# Shaping a nanobody against a KRAB domain

A tryptophan, with its broad aromatic ring, stood out on one helix of the target site, among leucines, other aromatics and a few acidic side chains. The target was a KRAB domain-containing protein from Amniota, possibly just one domain of it, and the binder was a nanobody. All structures and binding effects described here were computed, and none was measured.

Target sequence: MEVLSFEDVAVYFTEWEGSLLDPSQKALYRDVMLDNYENIASLEFLIPKPDLVAQLEQGKEPWVSVNWPRTNERVS

Starting nanobody: QVQLQESGGGLVQAGGSLRLSCAASGHTSSLNIMGWFRQAPGKEREFVGAINLDNDIISYADSVKDRFTISRDNAKNTVYLEMNNLKPEDTAVYYCAALDLLSYLRSGRRREAYWGQGTQVTVSS

The two are predicted to dock like this:
Amino acid sequence: MEVLSFEDVAVYFTEWEGSLLDPSQKALYRDVMLDNYENIASLEFLIPKPDLVAQLEQGKEPWVSVNWPRTNERVS
Amino acid sequence: QVQLQESGGGLVQAGGSLRLSCAASGHTSSLNIMGWFRQAPGKEREFVGAINLDNDIISYADSVKDRFTISRDNAKNTVYLEMNNLKPEDTAVYYCAALDLLSYLRSGRRREAYWGQGTQVTVSS
């Protein structure tokens, strides 16, 4: 059995990435992240609502700092 | 499927200029963002700049802001990186990347994107 967590499906944008998105693309981002959270929450694994999801529900732009490490991410 | 082909790399003296091109082919109508990354020997791949193909908003890394310019042709299949006042620290393999935004978001941690093979830029002193 796989243990699925929100962090497996979460995508975080830096300020420069977020600045590229137009309003419809920001809406798409919100919709996908909220859908990911709802799917995981429905599996009866009790998880607190992630800060990312809470901010997106409030219409905020939760860009991460430029100091976030980006090592070890592979592109297939 | 999308294929990306970089061109225009080479050897240039410090202070010089070079223009890279990235031609996209295949199912390019789904692409939302194209951009440039670079990787110097012994370093991680780093962001250089990108353009949103739907509205032409452009973003640059601070290290190249004011020296590099991104543009594209009217067909929206080719993106350019115009590099001016080149420095030896700009020496790297430059990669073109492209995103279908929905697919990228659905890939989660995998951060799936299309990548070119890279083109070498060498800046001599």

Numbering ran sequentially along each chain, with no antibody scheme. Initially, the nanobody's framework residues Phe37 and Phe47 lay against that tryptophan, target Trp16. CDR2 met target Leu20 and Gln25, while CDR3 covered a hydrophobic patch including target Phe13, Leu28 and Tyr29. Each trial mutated the best design so far, called the reference.

## Trial 1: Ser59→Arg

Ser59→Arg made no appreciable difference to predicted binding and was dropped. In CDR2, serine had rested against target Leu20. Arginine kept that contact and also packed against and hydrogen-bonded to target Ser19, without evident benefit.

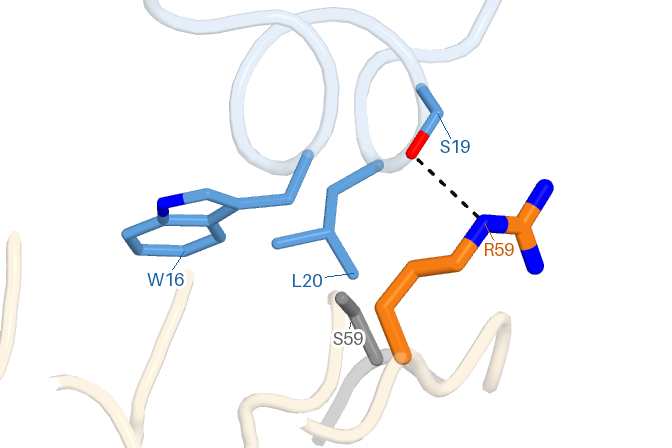
Ser59→Arg beside target Trp16, Ser19 and Leu20, with the old side chain gray, the new one orange and target residues blue. Each close-up shows one of several predicted models, with close polar atoms joined by dashes; the text counts only contacts that most of the models share.

## Trial 2: Arg109→Ile

The binder with Arg109→Ile was a stronger predicted hit and became the reference. This CDR3 arginine had made a salt bridge and a backbone hydrogen bond with target Asp8, whereas isoleucine found no steady partner. The pose shifted: binder Asn55 gained hydrogen bonds to target Asp22 and Gln25, while binder Leu101 and Leu102 lost packing. Releasing Asp8 may have allowed a better overall fit.

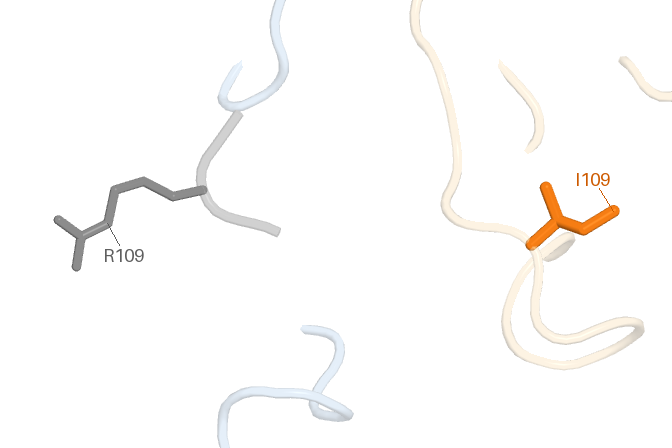
Arg109→Ile, with the old binder laid onto the new pose and no target residue close enough to draw.

## Trial 3: Ala113→Pro

Introduced into the reference, Ala113→Pro produced no net change in modelled binding and was set aside. Both residues only grazed target Trp68 from CDR3, and a shift in pose traded packing elsewhere.

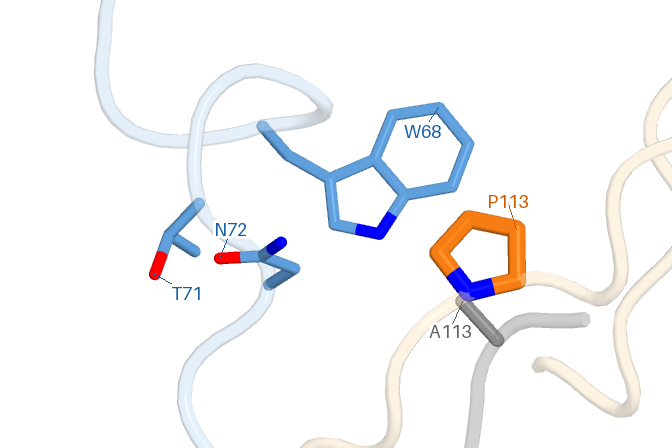
Ala113→Pro near target Trp68, Thr71 and Asn72.

## Trial 4: Thr28→Ile

Predicted binding after Thr28→Ile remained comparable, so the reference stood. Although the pose moved, neither side chain at this CDR1 position held a steady contact, leaving the added hydrophobic surface without a partner.

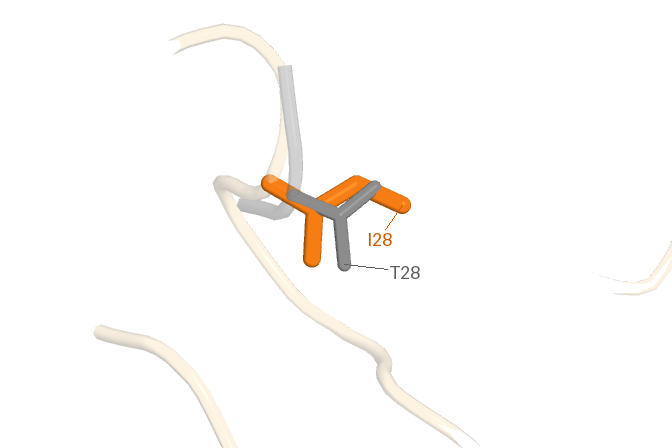
Thr28→Ile, with no target residue close enough to draw.

## Trial 5: Leu105→Phe

Given Leu105→Phe, the binder was expected to bind far worse, and the mutation was discarded. The CDR3 leucine had nestled against target Leu28, Tyr29 and Val32. With phenylalanine, no reliable pose emerged, perhaps because the rigid ring was too bulky for this patch.

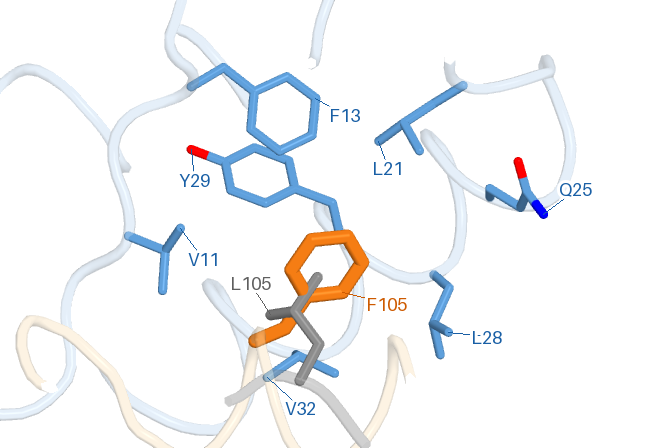
Leu105→Phe among target Val11, Phe13, Leu21, Gln25, Leu28, Tyr29 and Val32.

## Trial 6: Leu105→Ile

Engineered into the reference, Leu105→Ile tightened predicted binding and was carried forward. In a shifted pose, isoleucine retained target Leu28, Tyr29 and Val32 and also reached target Phe13. It has leucine's size but branches nearer the backbone, a shape that apparently fitted better.

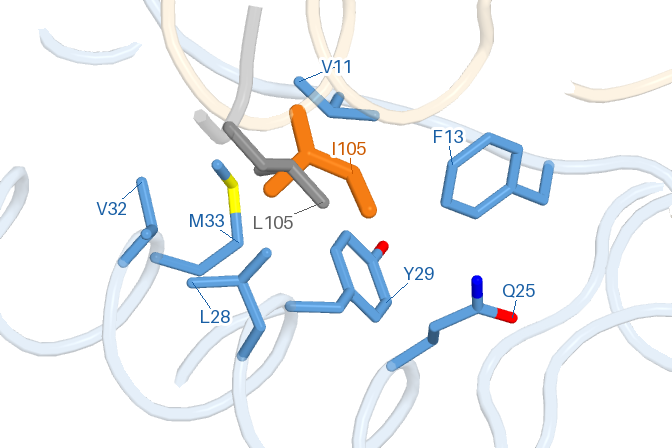
Leu105→Ile among target Val11, Phe13, Gln25, Leu28, Tyr29, Val32 and Met33.

## Trial 7: Ile58→Thr

Ile58→Thr left predicted binding about the same and was not kept. Either side chain merely brushed target Leu20 from CDR2, so the change in polarity probably mattered little.

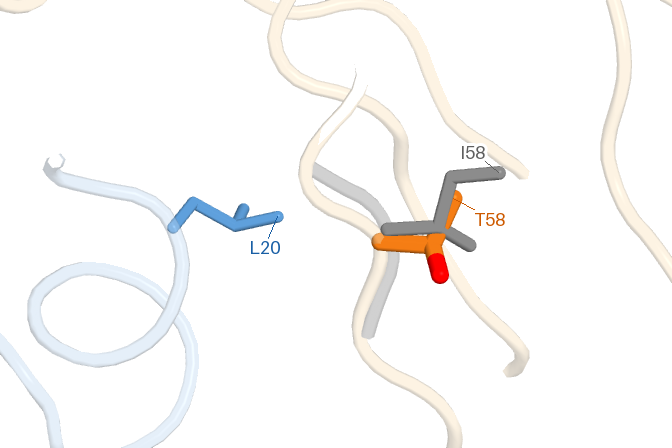
Ile58→Thr near target Leu20.

## Trial 8: Leu102→Val, Ile105→Ser, Gly108→Arg and Glu112→Asp

The binder with Leu102→Val, Ile105→Ser, Gly108→Arg and Glu112→Asp was a far weaker predicted hit and was rejected. This CDR3 variant could not be placed with confidence. Binder Leu102 had leaned on target Gln25, while Gly108 and Glu112 had only skimmed the target. A small polar serine seemed ill suited to the hydrophobic patch that Ile105 had filled, but its effect was not isolated.

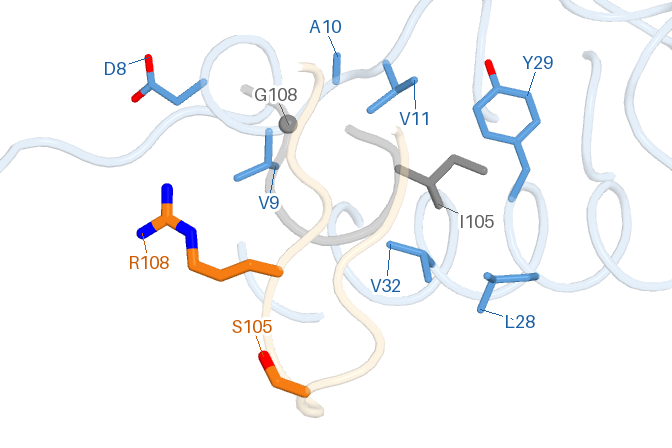
Ile105→Ser and Gly108→Arg, laid onto the earlier design's pose, with target Asp8 through Val11, Leu28, Tyr29 and Val32.

## Trial 9: Ile33→Val, Asp54→Pro, Ser59→Pro and Ala97→Ser

Together, Ile33→Val, Asp54→Pro, Ser59→Pro and Ala97→Ser produced a loss in modelled binding and were dropped. Valine in CDR1 still touched target Leu20, and position 97 in CDR3 stayed out of contact. The CDR2 prolines lacked the hydrogen bonds that Asp54 had made to target Gln25 and Ser59 to target Ser19, a plausible but unseparated cost.

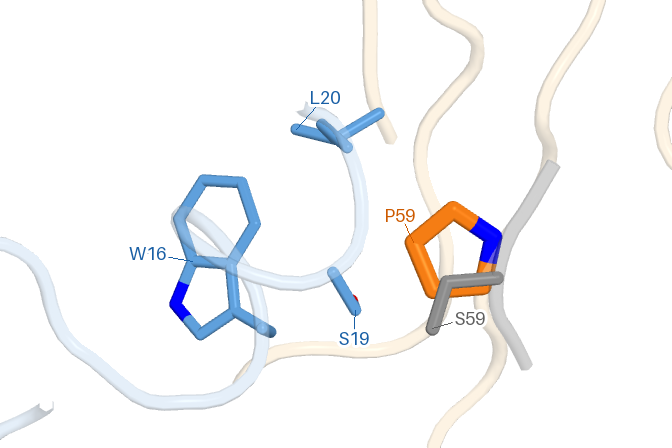
Ser59→Pro beside target Trp16, Ser19 and Leu20.

## Trial 10: Ile33→Pro, Asn55→Trp, Tyr104→Phe and Ser107→Arg

After Ile33→Pro, Asn55→Trp, Tyr104→Phe and Ser107→Arg, predicted binding deteriorated sharply, and the reference stood. Binder Pro33 kept target Leu20, and position 107 remained without a partner. Binder Trp55 still bonded to target Asp22, but both it and Asp54 lost their bonds to target Gln25. In CDR3, Phe104 preserved the packing on target Val11 and Phe13 but lacked the hydroxyl that had presumably bonded to the target's Tyr12 backbone. These polar losses may have contributed jointly.

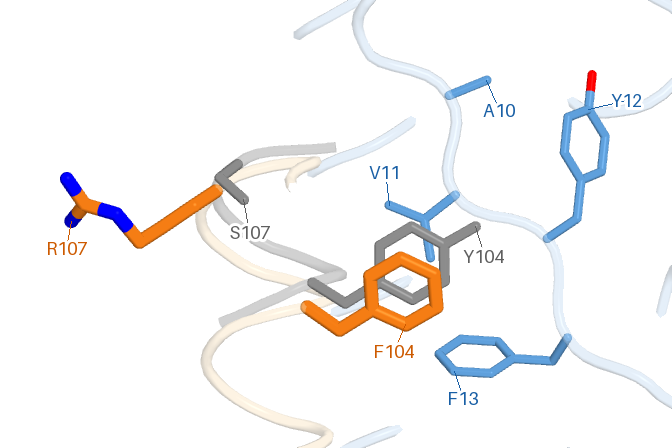
Tyr104→Phe and Ser107→Arg near target Ala10, Val11, Tyr12 and Phe13.

## Trial 11: Ile33→Leu

With Ile33→Leu, the binder was expected to bind worse, so isoleucine stayed. Both isomers met target Leu20, and that contact did not explain the result. The cost may have been indirect, since binder Asn55 and Leu102 lost hold of target Gln25, although binder Arg111 gained a salt bridge to target Glu17.

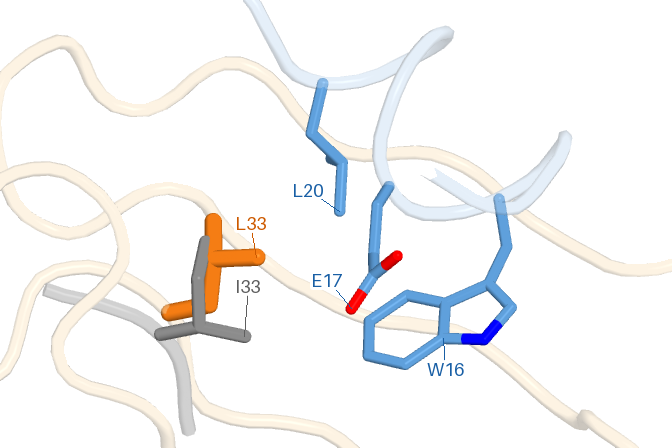
Ile33→Leu beside target Trp16, Glu17 and Leu20.

## Trial 12: Ser59→Ile, Leu101→Lys, Arg106→Phe and Arg110→Asn

Engineered together, Ser59→Ile, Leu101→Lys, Arg106→Phe and Arg110→Asn greatly loosened predicted binding and were discarded. No trustworthy pose resulted. In CDR3, Arg106 had been marginal, but Leu101 had packed against target Phe13 and Glu17, and Arg110 had paired with Glu17's negative charge, which asparagine cannot do. Isoleucine also removed binder Ser59's hydroxyl. Any of these changes could have contributed.

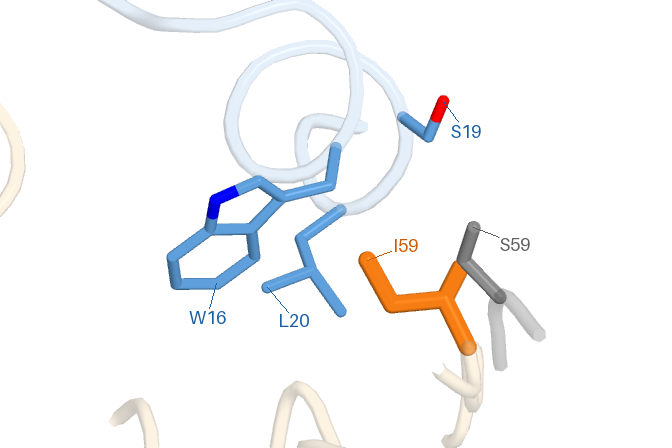
Ser59→Ile beside target Trp16, Ser19 and Leu20.

## Trial 13: Leu101→Asn

Leu101→Asn made predicted binding much weaker and was rejected. Asparagine still touched target Phe13 but no longer packed on target Glu17, and binder Arg110 lost its bond to the target's Tyr12 backbone. A polar amide was probably a poor substitute for leucine against an aromatic ring.

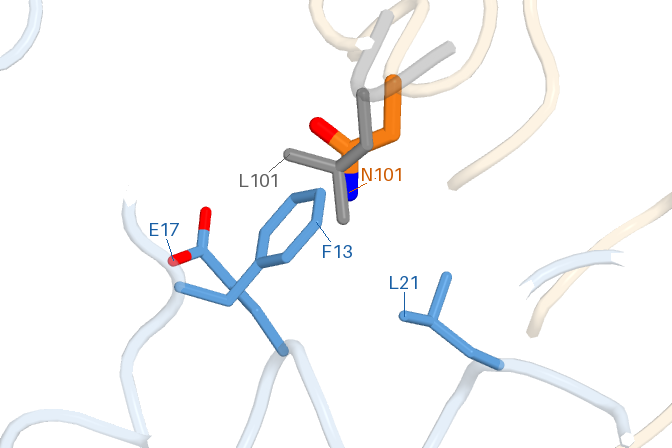
Leu101→Asn beside target Phe13, Glu17 and Leu21.

## Trial 14: Ile57→Arg, Leu99→Tyr, Leu102→Asn and Ala113→Pro

The binder with Ile57→Arg, Leu99→Tyr, Leu102→Asn and Ala113→Pro was a stronger predicted hit and became the reference. In CDR2, Arg57 kept target Leu20 and exchanged target Asp22 for Leu21, whose backbone it hydrogen-bonded. In CDR3, Leu99 had touched target Trp68; tyrosine added ring packing on target Trp16 and a hydrogen bond to target Glu17. Binder Asn102 largely withdrew from target Gln25, while Pro113 settled against Trp68. Arginine and tyrosine both combine packing with hydrogen bonding, which may have suited this mixed surface, but the gain belonged to the set.

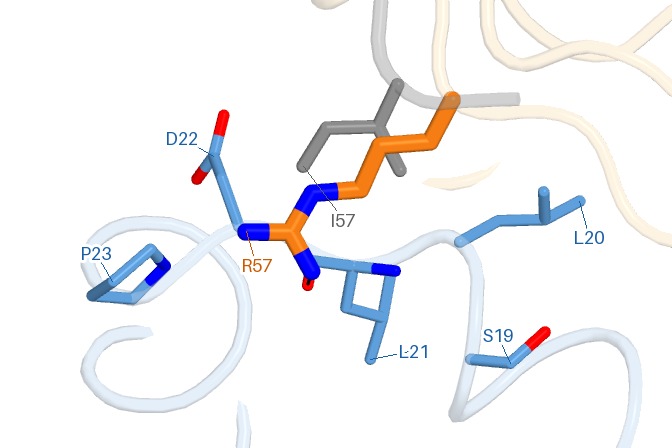
Ile57→Arg beside target Ser19, Leu20, Leu21, Asp22 and Pro23.

## Trial 15: Leu101→Asn

Introduced into the new reference, Leu101→Asn produced a large loss in modelled binding and was dropped. Leucine had lain against target Phe13 and Leu21, whereas asparagine held no steady contact. The pose shifted, and binder Asn52 and Asp54 lost their bonds to target Gln25. This repeat suggested that Leu101 was a hydrophobic anchor.

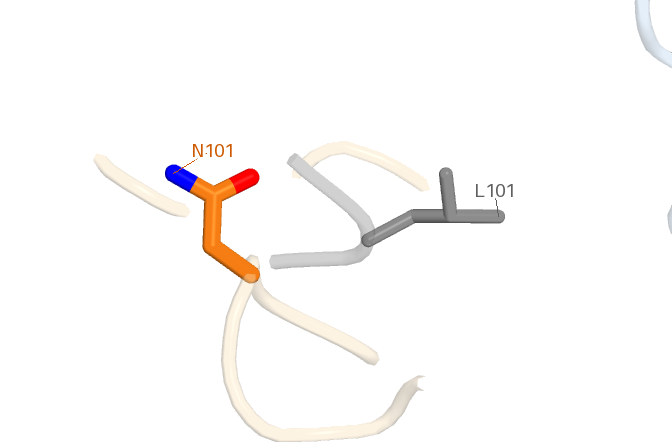
Leu101→Asn, with the old binder laid onto the new pose and no target residue close enough to draw.

## Trial 16: Ile105→Leu

Predicted binding after Ile105→Leu deteriorated, so isoleucine stayed. Leucine kept target Leu28 and Tyr29 but lost Phe13 and Val32. As in trial 6, branching appeared to decide how well the patch was filled.

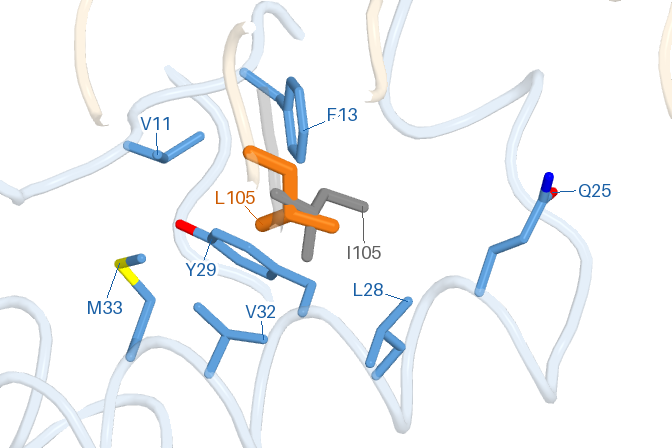
Ile105→Leu among target Val11, Phe13, Gln25, Leu28, Tyr29, Val32 and Met33.

## Trial 17: Pro113→Met

Given Pro113→Met, the binder was expected to bind worse, and proline was retained. Methionine still met target Trp68, but the pose shifted, and binder Gly108, Ile109 and Arg110 lost contacts with target Asn72, Glu73 and Tyr12, respectively. Unlike compact alanine or proline, the long side chain may have unsettled CDR3.

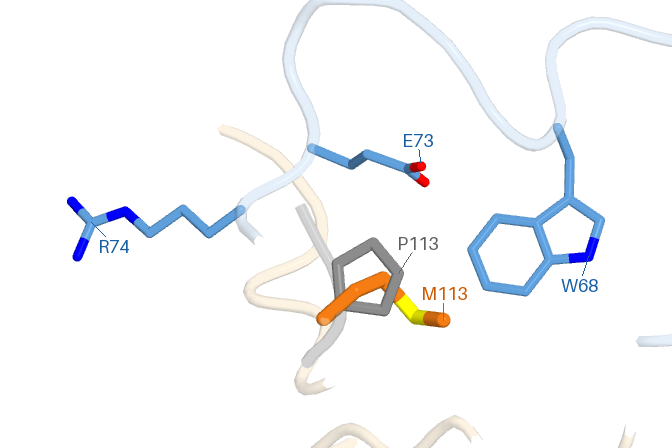
Pro113→Met near target Trp68, Glu73 and Arg74.

## The resulting design

The best design came from trial 14 and carried Ile57→Arg, Leu99→Tyr, Leu102→Asn, Leu105→Ile, Arg109→Ile and Ala113→Pro. Its predicted binding was far better than the start's, with moderate confidence in the modelled interface.

Final nanobody: QVQLQESGGGLVQAGGSLRLSCAASGHTSSLNIMGWFRQAPGKEREFVGAINLDNDRISYADSVKDRFTISRDNAKNTVYLEMNNLKPEDTAVYYCAAYDLNSYIRSGIRREPYWGQGTQVTVSS

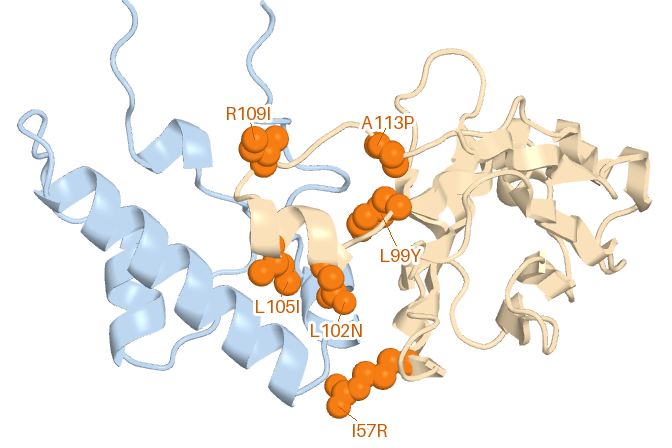
The whole final complex, with the target pale blue, the binder pale orange and side chains that differ from the start as orange spheres.

## What the target wanted from a binder

The predictions favored aliphatic anchors in CDR3: leucine at 101 against target Phe13 and Leu21, and isoleucine at 105 against target Phe13, Leu28, Tyr29 and Val32. They also preferred isoleucine at binder position 109 to the arginine that had paired with target Asp8.

Around these anchors, the best model placed binder Phe37, Phe47 and Tyr99 against target Trp16. Binder Asn52, Asp54, Asn55, Arg57 and Ser59 supplied hydrogen bonds to the target's Ser19–Gln25 stretch, and binder Arg110 and Arg111 paired with target Glu17 and Glu73. These roles rested mainly on contacts and grouped mutations, so they were less certain.

On the binder, the predictions argued against asparagine at 101, phenylalanine or leucine at 105, leucine at 33 and methionine at 113. More tentatively, they warned against giving up CDR2's hydrogen bonds to target Gln25.